Tuning a nanobody against a Brucellaceae ribbon-helix-helix protein

The target is a putative DNA-binding ribbon-helix-helix protein from Brucellaceae: MSEKTAPLASTTARSKARLRKHSITLHGHATSFSLEDAFYDIIVEIAAQNGQSLASLIAMIDDERDRENNLSSSLRLYALDWVLSKTGL

The starting nanobody, numbered sequentially rather than by an antibody scheme, is: QVQLVESGGGLVQAGGSLRLSCTASGRSLKTFDVAWFRQAPGKEREFLATVRHFGDDTYYMDSVKGRFTISRDKGKNTVYLQMDSLKPEDTAVYYCTAVSLIYGGRLYWGQGTQVTVSS

Predicted structure:
Amino acid sequence: MSEKTAPLASTTARSKARLRKHSITLHGHATSFSLEDAFYDIIVEIAAQNGQSLASLIAMIDDERDRENNLSSSLRLYALDWVLSKTGL
Amino acid sequence: QVQLVESGGGLVQAGGSLRLSCTASGRSLKTFDVAWFRQAPGKEREFLATVRHFGDDTYYMDSVKGRFTISRDKGKNTVYLQMDSLKPEDTAVYYCTAVSLIYGGRLYWGQGTQVTVSS
């Protein structure tokens, strides 16, 4: 009988792909968006590096985004942009 | 839409300095990466330097590193290129460009400003 090994599925890697709905107040209004934890964690890190609140960063992105894209899409693009800036791509 | 207007070009002697300005209208540059290119007659456009909107990080091509400095004035919606120790081979039309991934991802170009370095 083969020896049973603990699966790598016990790692945290799977939780990064989970899509979650977030609620936030922007400019006095309740707003929601859905992000996978991988993107959300990047947005949180950007806010921390800027020395600003998460709400302040998301409000700026909402104000500056192309109105044809929803907030969730703009947040993913912003996170991607930041990652690309770190790699020089 | 974004319009970019370059200024500050002109005639300068070798060894001299110029400061170029790129001012945006129609939208803030808060989420834009801004770059400078140049094109000499009969040559392809050449990338020179960029300033990113994240942390205002900068990058320079070796041909201008140490002589050119890119910087951003967020209050004036303007990006500068300080050019020192100018050489005749720096003679070109200089263009600023801007792109924001969250604002369409399109590259916007200014009309250009002429820099002529005499020997």

Every structure and binding outcome here is a computed prediction, and none has been measured.

The first candidate changes the binder's K to I at position 30 and D to R at position 33, both in CDR1. K30 grazes target E64, while D33 sits near the like charge of target D81. In the prediction, the pair appears highly detrimental to binding. No reliable bound structure emerges to explain why, and the starting design remains the parent sequence, the best so far and the base for the next mutations.

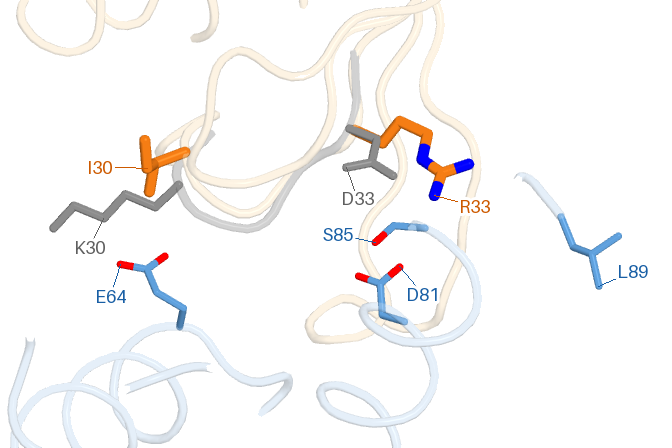
K to I at position 30 and D to R at position 33, laid onto the parent's pose near target E64 and D81, with old side chains gray, new ones orange and target residues blue. Here and below, any dashes link polar atoms that lie close in one sampled model; the text counts only contacts that most of the models share.

Next, CDR2 takes R to S at position 52 and D to L at position 57. R52 rests against target S85, and D57 has no steady partner. With these on the binder, predicted binding is far down versus the parent sequence. The nanobody cannot be placed with confidence, and neither mutation can be singled out.

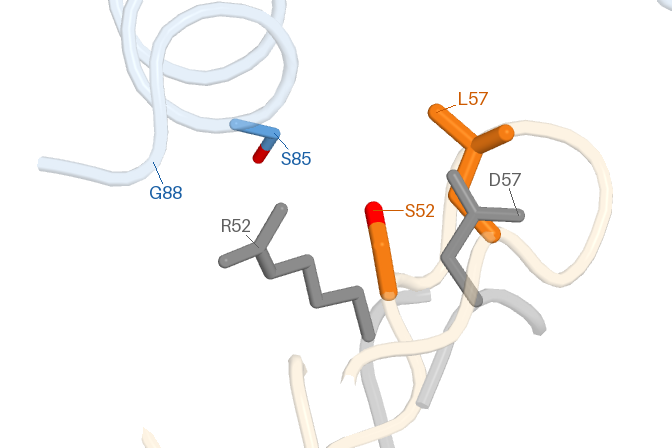
R to S at position 52 and D to L at position 57, with target S85 and G88.

Another candidate combines V to T at position 51 with Y to Q at position 103. V51 makes no lasting target contact, while Y103, in CDR3, lies against target D66. Put simply, the pair is predicted to make this binder stick less tightly. Q103 hydrogen bonds to the backbone of target E64, but neighboring I102 loses contact with target E64 and R65, possibly a poor trade in this pose.

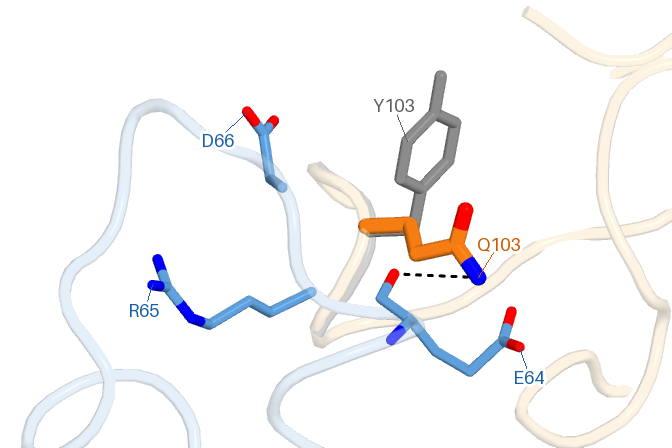
Y to Q at position 103, with target E64, R65 and D66.

CDR3 now gets Y to I at position 103 and G to H at position 104. Both old residues meet target D66, the glycine only faintly. The mutations appear very harmful to predicted binding. There is no dependable pose to inspect, though replacing a flexible glycine may disturb the loop.

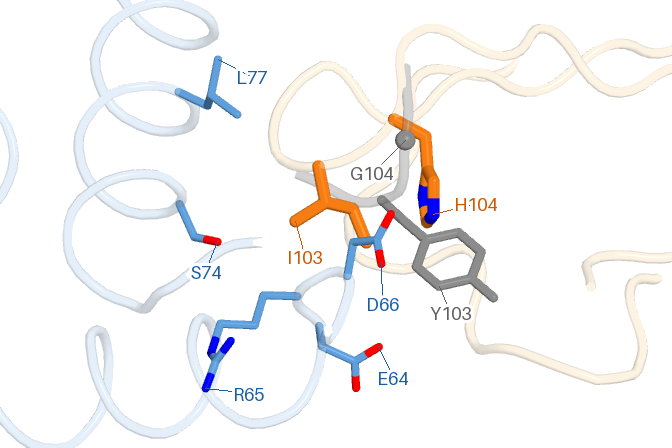
Y to I at position 103 and G to H at position 104, overlaid on the parent's pose near target E64, R65 and D66.

R to S at position 52 returns alone, shortening the side chain that meets target S85. Computed binding falls far below that of the parent sequence. The binder finds no convincing placement, suggesting that the starting design relies on this arginine.

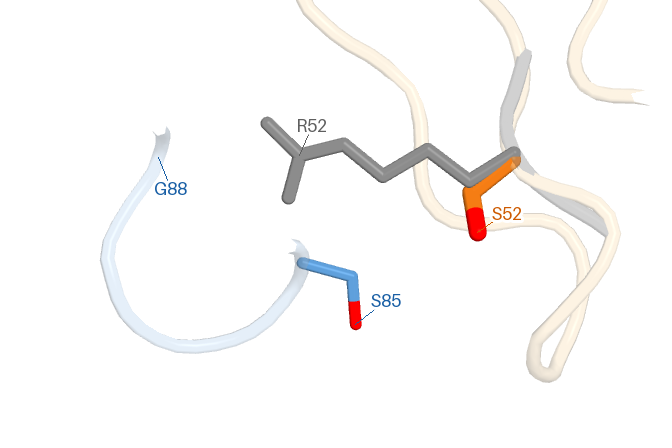
R to S at position 52, overlaid on the parent's pose near target S85 and G88.

The next candidate joins D to R at position 33, R to S at position 52 and D to L at position 57. In the parent, D33 is near target D81, R52 touches target S85, and D57 is unengaged. Put simply, the trio makes the modelled binder stick more tightly, and this becomes the parent sequence.

The pose shifts. Binder R33 forms a salt bridge with target D81, touches L84 and hydrogen bonds to the backbone of L89. Binder L57 settles against target W82 and K86, while S52 only brushes the surface. Turning repulsion into attraction probably helps, since R33 is all that separates this candidate from the unsuccessful CDR2 pair. Yet R33 fares badly alongside I30 in the starting design, so it may need the room and nonpolar contact that the CDR2 mutations provide.

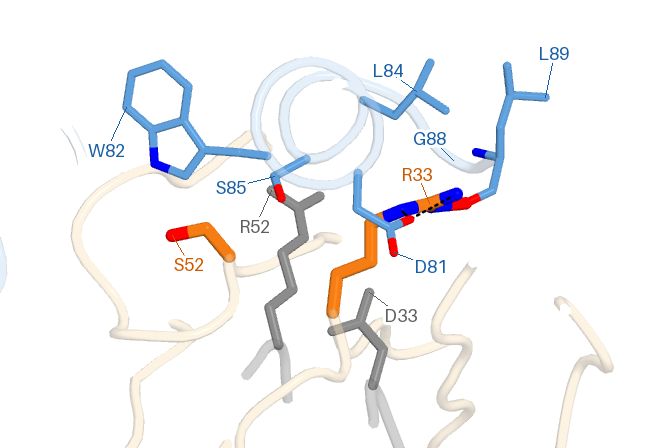
D to R at position 33 and R to S at position 52, with target D81, W82, L84, S85 and L89.

On this new parent come R to P at position 33, L to Y at position 57 and L to T at position 101. Binder R33 pairs with target D81, binder L57 meets target W82 and K86, and L101 lies across target L77, L80 and D81. The set appears severely detrimental to predicted binding. No trustworthy pose remains. Losing both the salt bridge and a hydrophobic leucine contact is a plausible cause, but the effects cannot be separated.

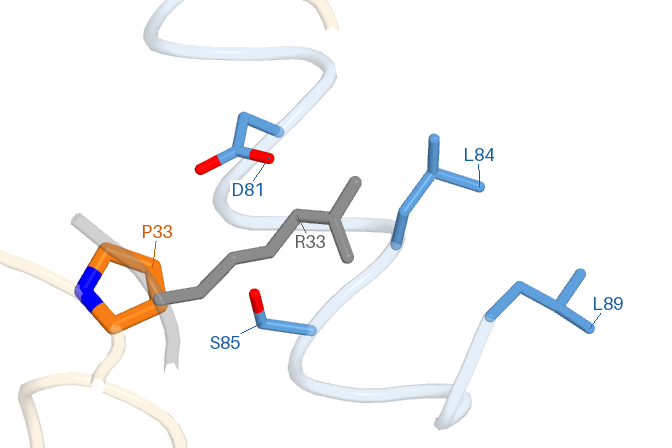
R to P at position 33, with target D81, L84, S85 and L89.

R to P at position 27 replaces a CDR1 arginine that holds target E64 through a salt bridge and a hydrogen bond to its backbone. With proline on the binder, expected binding is sharply down. The complex is too uncertain to read, and proline's constraint on the loop could matter more than the missing charge.

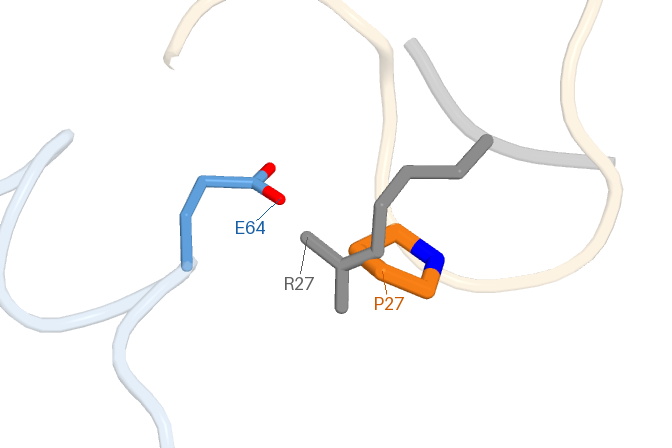
R to P at position 27, with target E64.

Y to Q at position 103 is now tried alone. In the current pose, the tyrosine just skims target E64. Put simply, glutamine is predicted to tighten the binder's hold, and it is carried forward. Q103 hydrogen bonds to target E64, while binder R27 gives up its bonds to that residue. An amide probably suits this acidic partner better than a loosely placed ring. The earlier loss with Q103 involves a different pose and a second mutation.

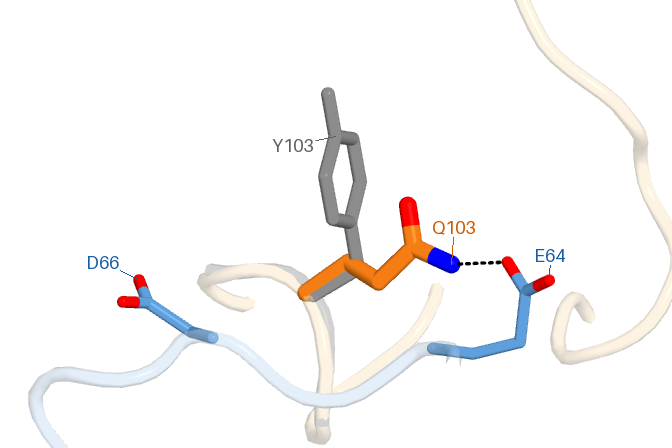
Y to Q at position 103, with target E64 and D66.

S to Y at position 52 enlarges a residue that hardly reaches target W82 and S85. This appears strongly detrimental to computed binding. Y52 contacts target S85 and L89 and hydrogen bonds to the L89 backbone, but binder R33 loses its salt bridge to target D81 and its contact with L84. The ring seems to gain its contacts at the arginine's expense.

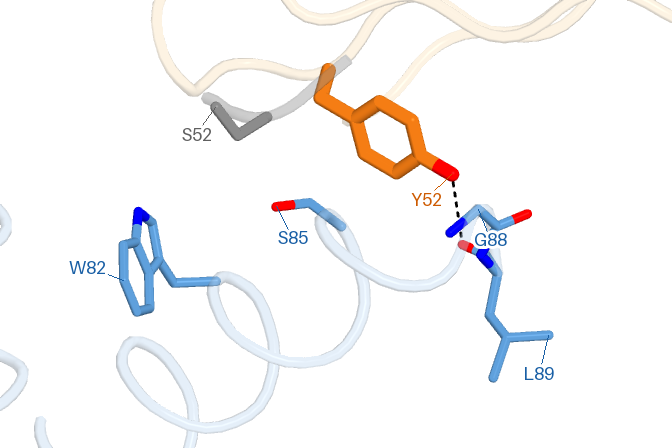
S to Y at position 52, with target W82, S85, G88 and L89.

The following candidate pairs K to I at position 30 with V to T at position 51. K30 touches target M60 and forms a salt bridge with E64, while V51 grazes target S85. With both on the binder, predicted binding is up, and they join the parent sequence. I30 keeps contact with target M60 and E64, T51 stays peripheral, and binder T31 gains target Y78. Isoleucine may suit the nonpolar methionine, although either mutation could be responsible.

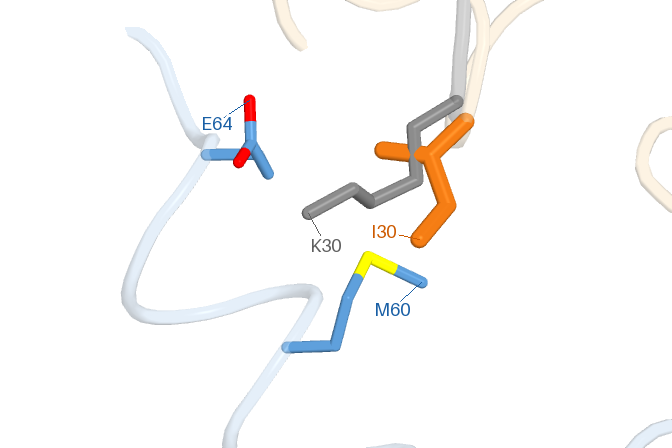
K to I at position 30, with target M60 and E64.

I to W at position 102 alters a CDR3 residue nestled among target I61, E64, R65, S74, L77 and Y78, with a backbone hydrogen bond to D66. Put simply, tryptophan makes the modelled binder stick far less tightly. It keeps the backbone bond and reaches target M60, but binder I30 and T31 both lose that methionine. The large ring probably crowds CDR1 away.

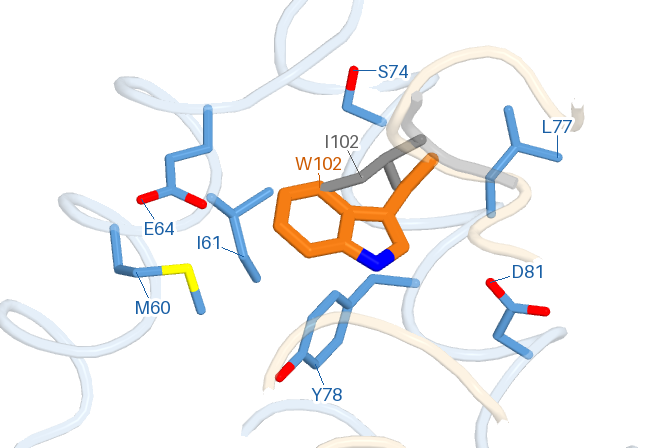
I to W at position 102, with target M60, I61, E64, L77 and Y78.

Next come S to D at position 52, T to S at position 58 and G to D at position 104. The old residues make only glancing contacts: S52 with target W82 and S85, T58 with S85, and G104 with D66. Together the mutations appear very damaging to predicted binding. None gains a firm contact, and binder D56 loses its hydrogen bond to target W82. Extra negative charge may be unwelcome near target D81 and D66.

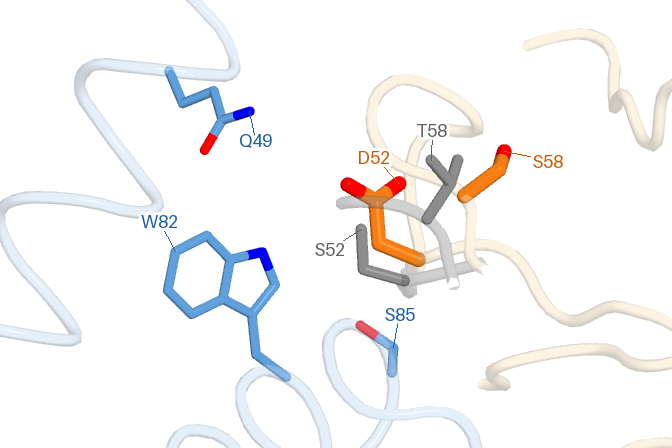
S to D at position 52 and T to S at position 58, with target Q49, W82 and S85.

S to K at position 100 puts a positive charge where serine lightly touches target D81. With lysine on the binder, computed binding is far below the parent's. No credible pose results. Binder R33 and L101 already engage that aspartate, so there may be no room for another long side chain.

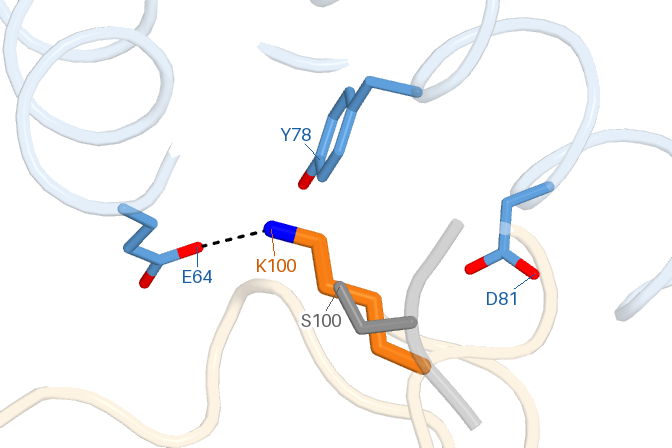
S to K at position 100, with target E64, Y78 and D81.

Another candidate has S to Y at position 52 and L to S at position 57. The serine brushes target W82 and S85, and the leucine leans on target W82 and K86. Put simply, the pair is expected to loosen the binder's grip. Y52 meets target Y78, D81 and W82, while S57 still touches W82 and hydrogen bonds to target S85. However, binder H53 loses target Y78 and D81, and R33 loses its bond to target L89. Again, tyrosine seems to displace its neighbors.

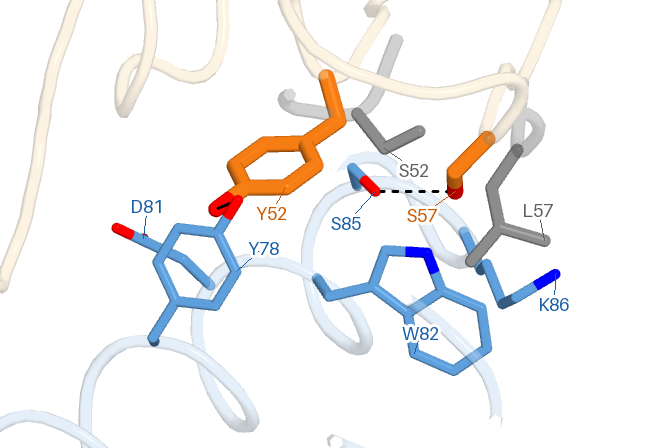
L to S at position 57 and S to Y at position 52, with target Y78, D81, W82, S85 and K86.

T to L at position 50, T to K at position 51 and I to F at position 102 arrive together. Both threonines meet target S85, T51 only faintly, while I102 sits among target I61, L77 and Y78. The combination appears highly detrimental in the prediction. The pose moves, L50 and K51 make no steady target contact, and F102 lacks the backbone bond to target D66. Binder I30 and T31 lose target M60, as they do with tryptophan, so bulk at 102 is a suspect, though not an isolated one.

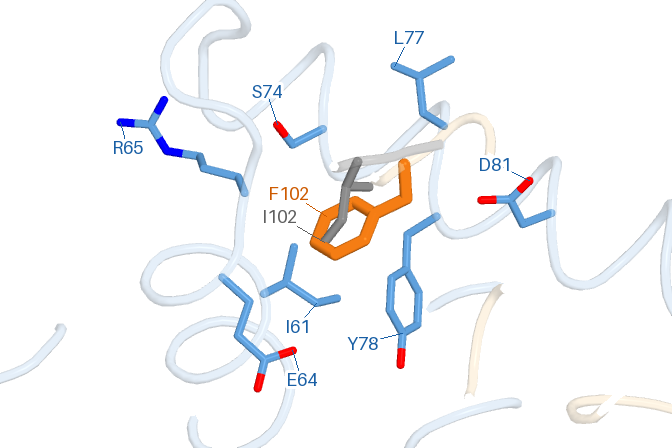
I to F at position 102, with target I61, E64, R65, S74, L77 and Y78.

D to V at position 56 changes a CDR2 residue that touches target Q49 and hydrogen bonds to W82. With valine on the binder, predicted binding drops steeply. V56 keeps only target Q49, and binder K74 loses a hydrogen bond to target N50. Valine's side chain cannot accept a hydrogen bond from tryptophan, which likely loosens this edge of the interface.

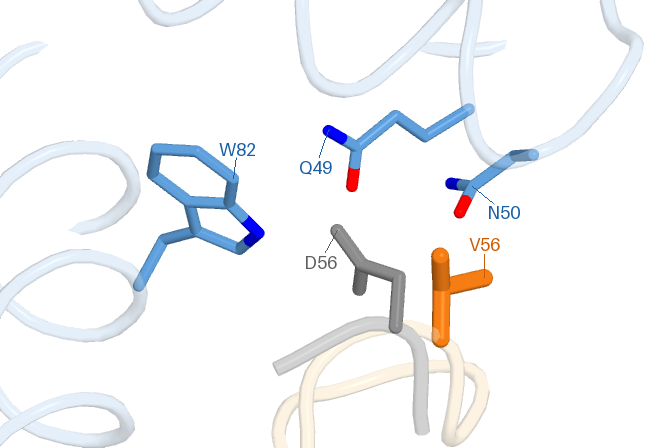
D to V at position 56, with target Q49, N50 and W82.

T to L at position 31 swaps a CDR1 residue lying against target M60, E64 and Y78. Put simply, leucine is predicted to make this binder stick much less tightly. It touches the same partners, but binder I30 loses target E64, I102 loses target R65, and K74 no longer rests against target N50. The longer side chain may wedge the surfaces apart.

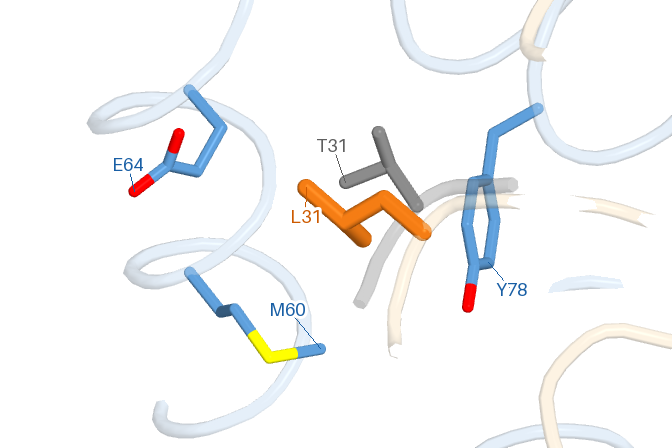
T to L at position 31, with target M60, E64 and Y78.

The best design overall carries I30, R33, T51, S52, L57 and Q103. It has a confidently modelled interface and is predicted to bind far better than the start: QVQLVESGGGLVQAGGSLRLSCTASGRSLITFRVAWFRQAPGKEREFLATTSHFGDLTYYMDSVKGRFTISRDKGKNTVYLQMDSLKPEDTAVYYCTAVSLIQGGRLYWGQGTQVTVSS

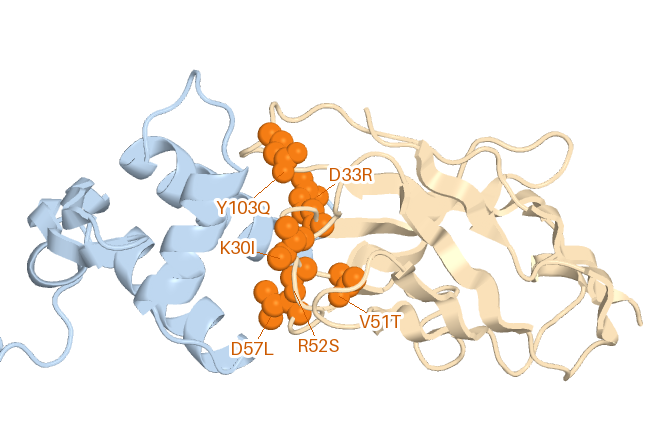
The final complex, with the target pale blue, the binder pale orange and side chains that differ from the start as orange spheres.

Against this target, the predictions favor aliphatic CDR3 residues on the helical surface, with L101 over target L77 and L80, and I102 among target I61, L77 and Y78, its backbone bonded to D66. They favor arginine at 33 opposite target D81, provided it comes with a small serine at 52 and leucine at 57 against target W82. Around this core, they prefer hydrogen bonding side chains at 56 and 103, aspartate for target W82 and glutamine for target E64, along with a compact threonine at 31 that shares target M60 with I30.

They disfavor aromatic bulk at 52 and 102, leucine at 31, lysine at 100, valine at 56 and proline in CDR1, and probably added acidic residues near target D81 and D66. Above all, they favor side chains that fit with their neighbors, since a mutation that loses in one setting can belong to a better design in another.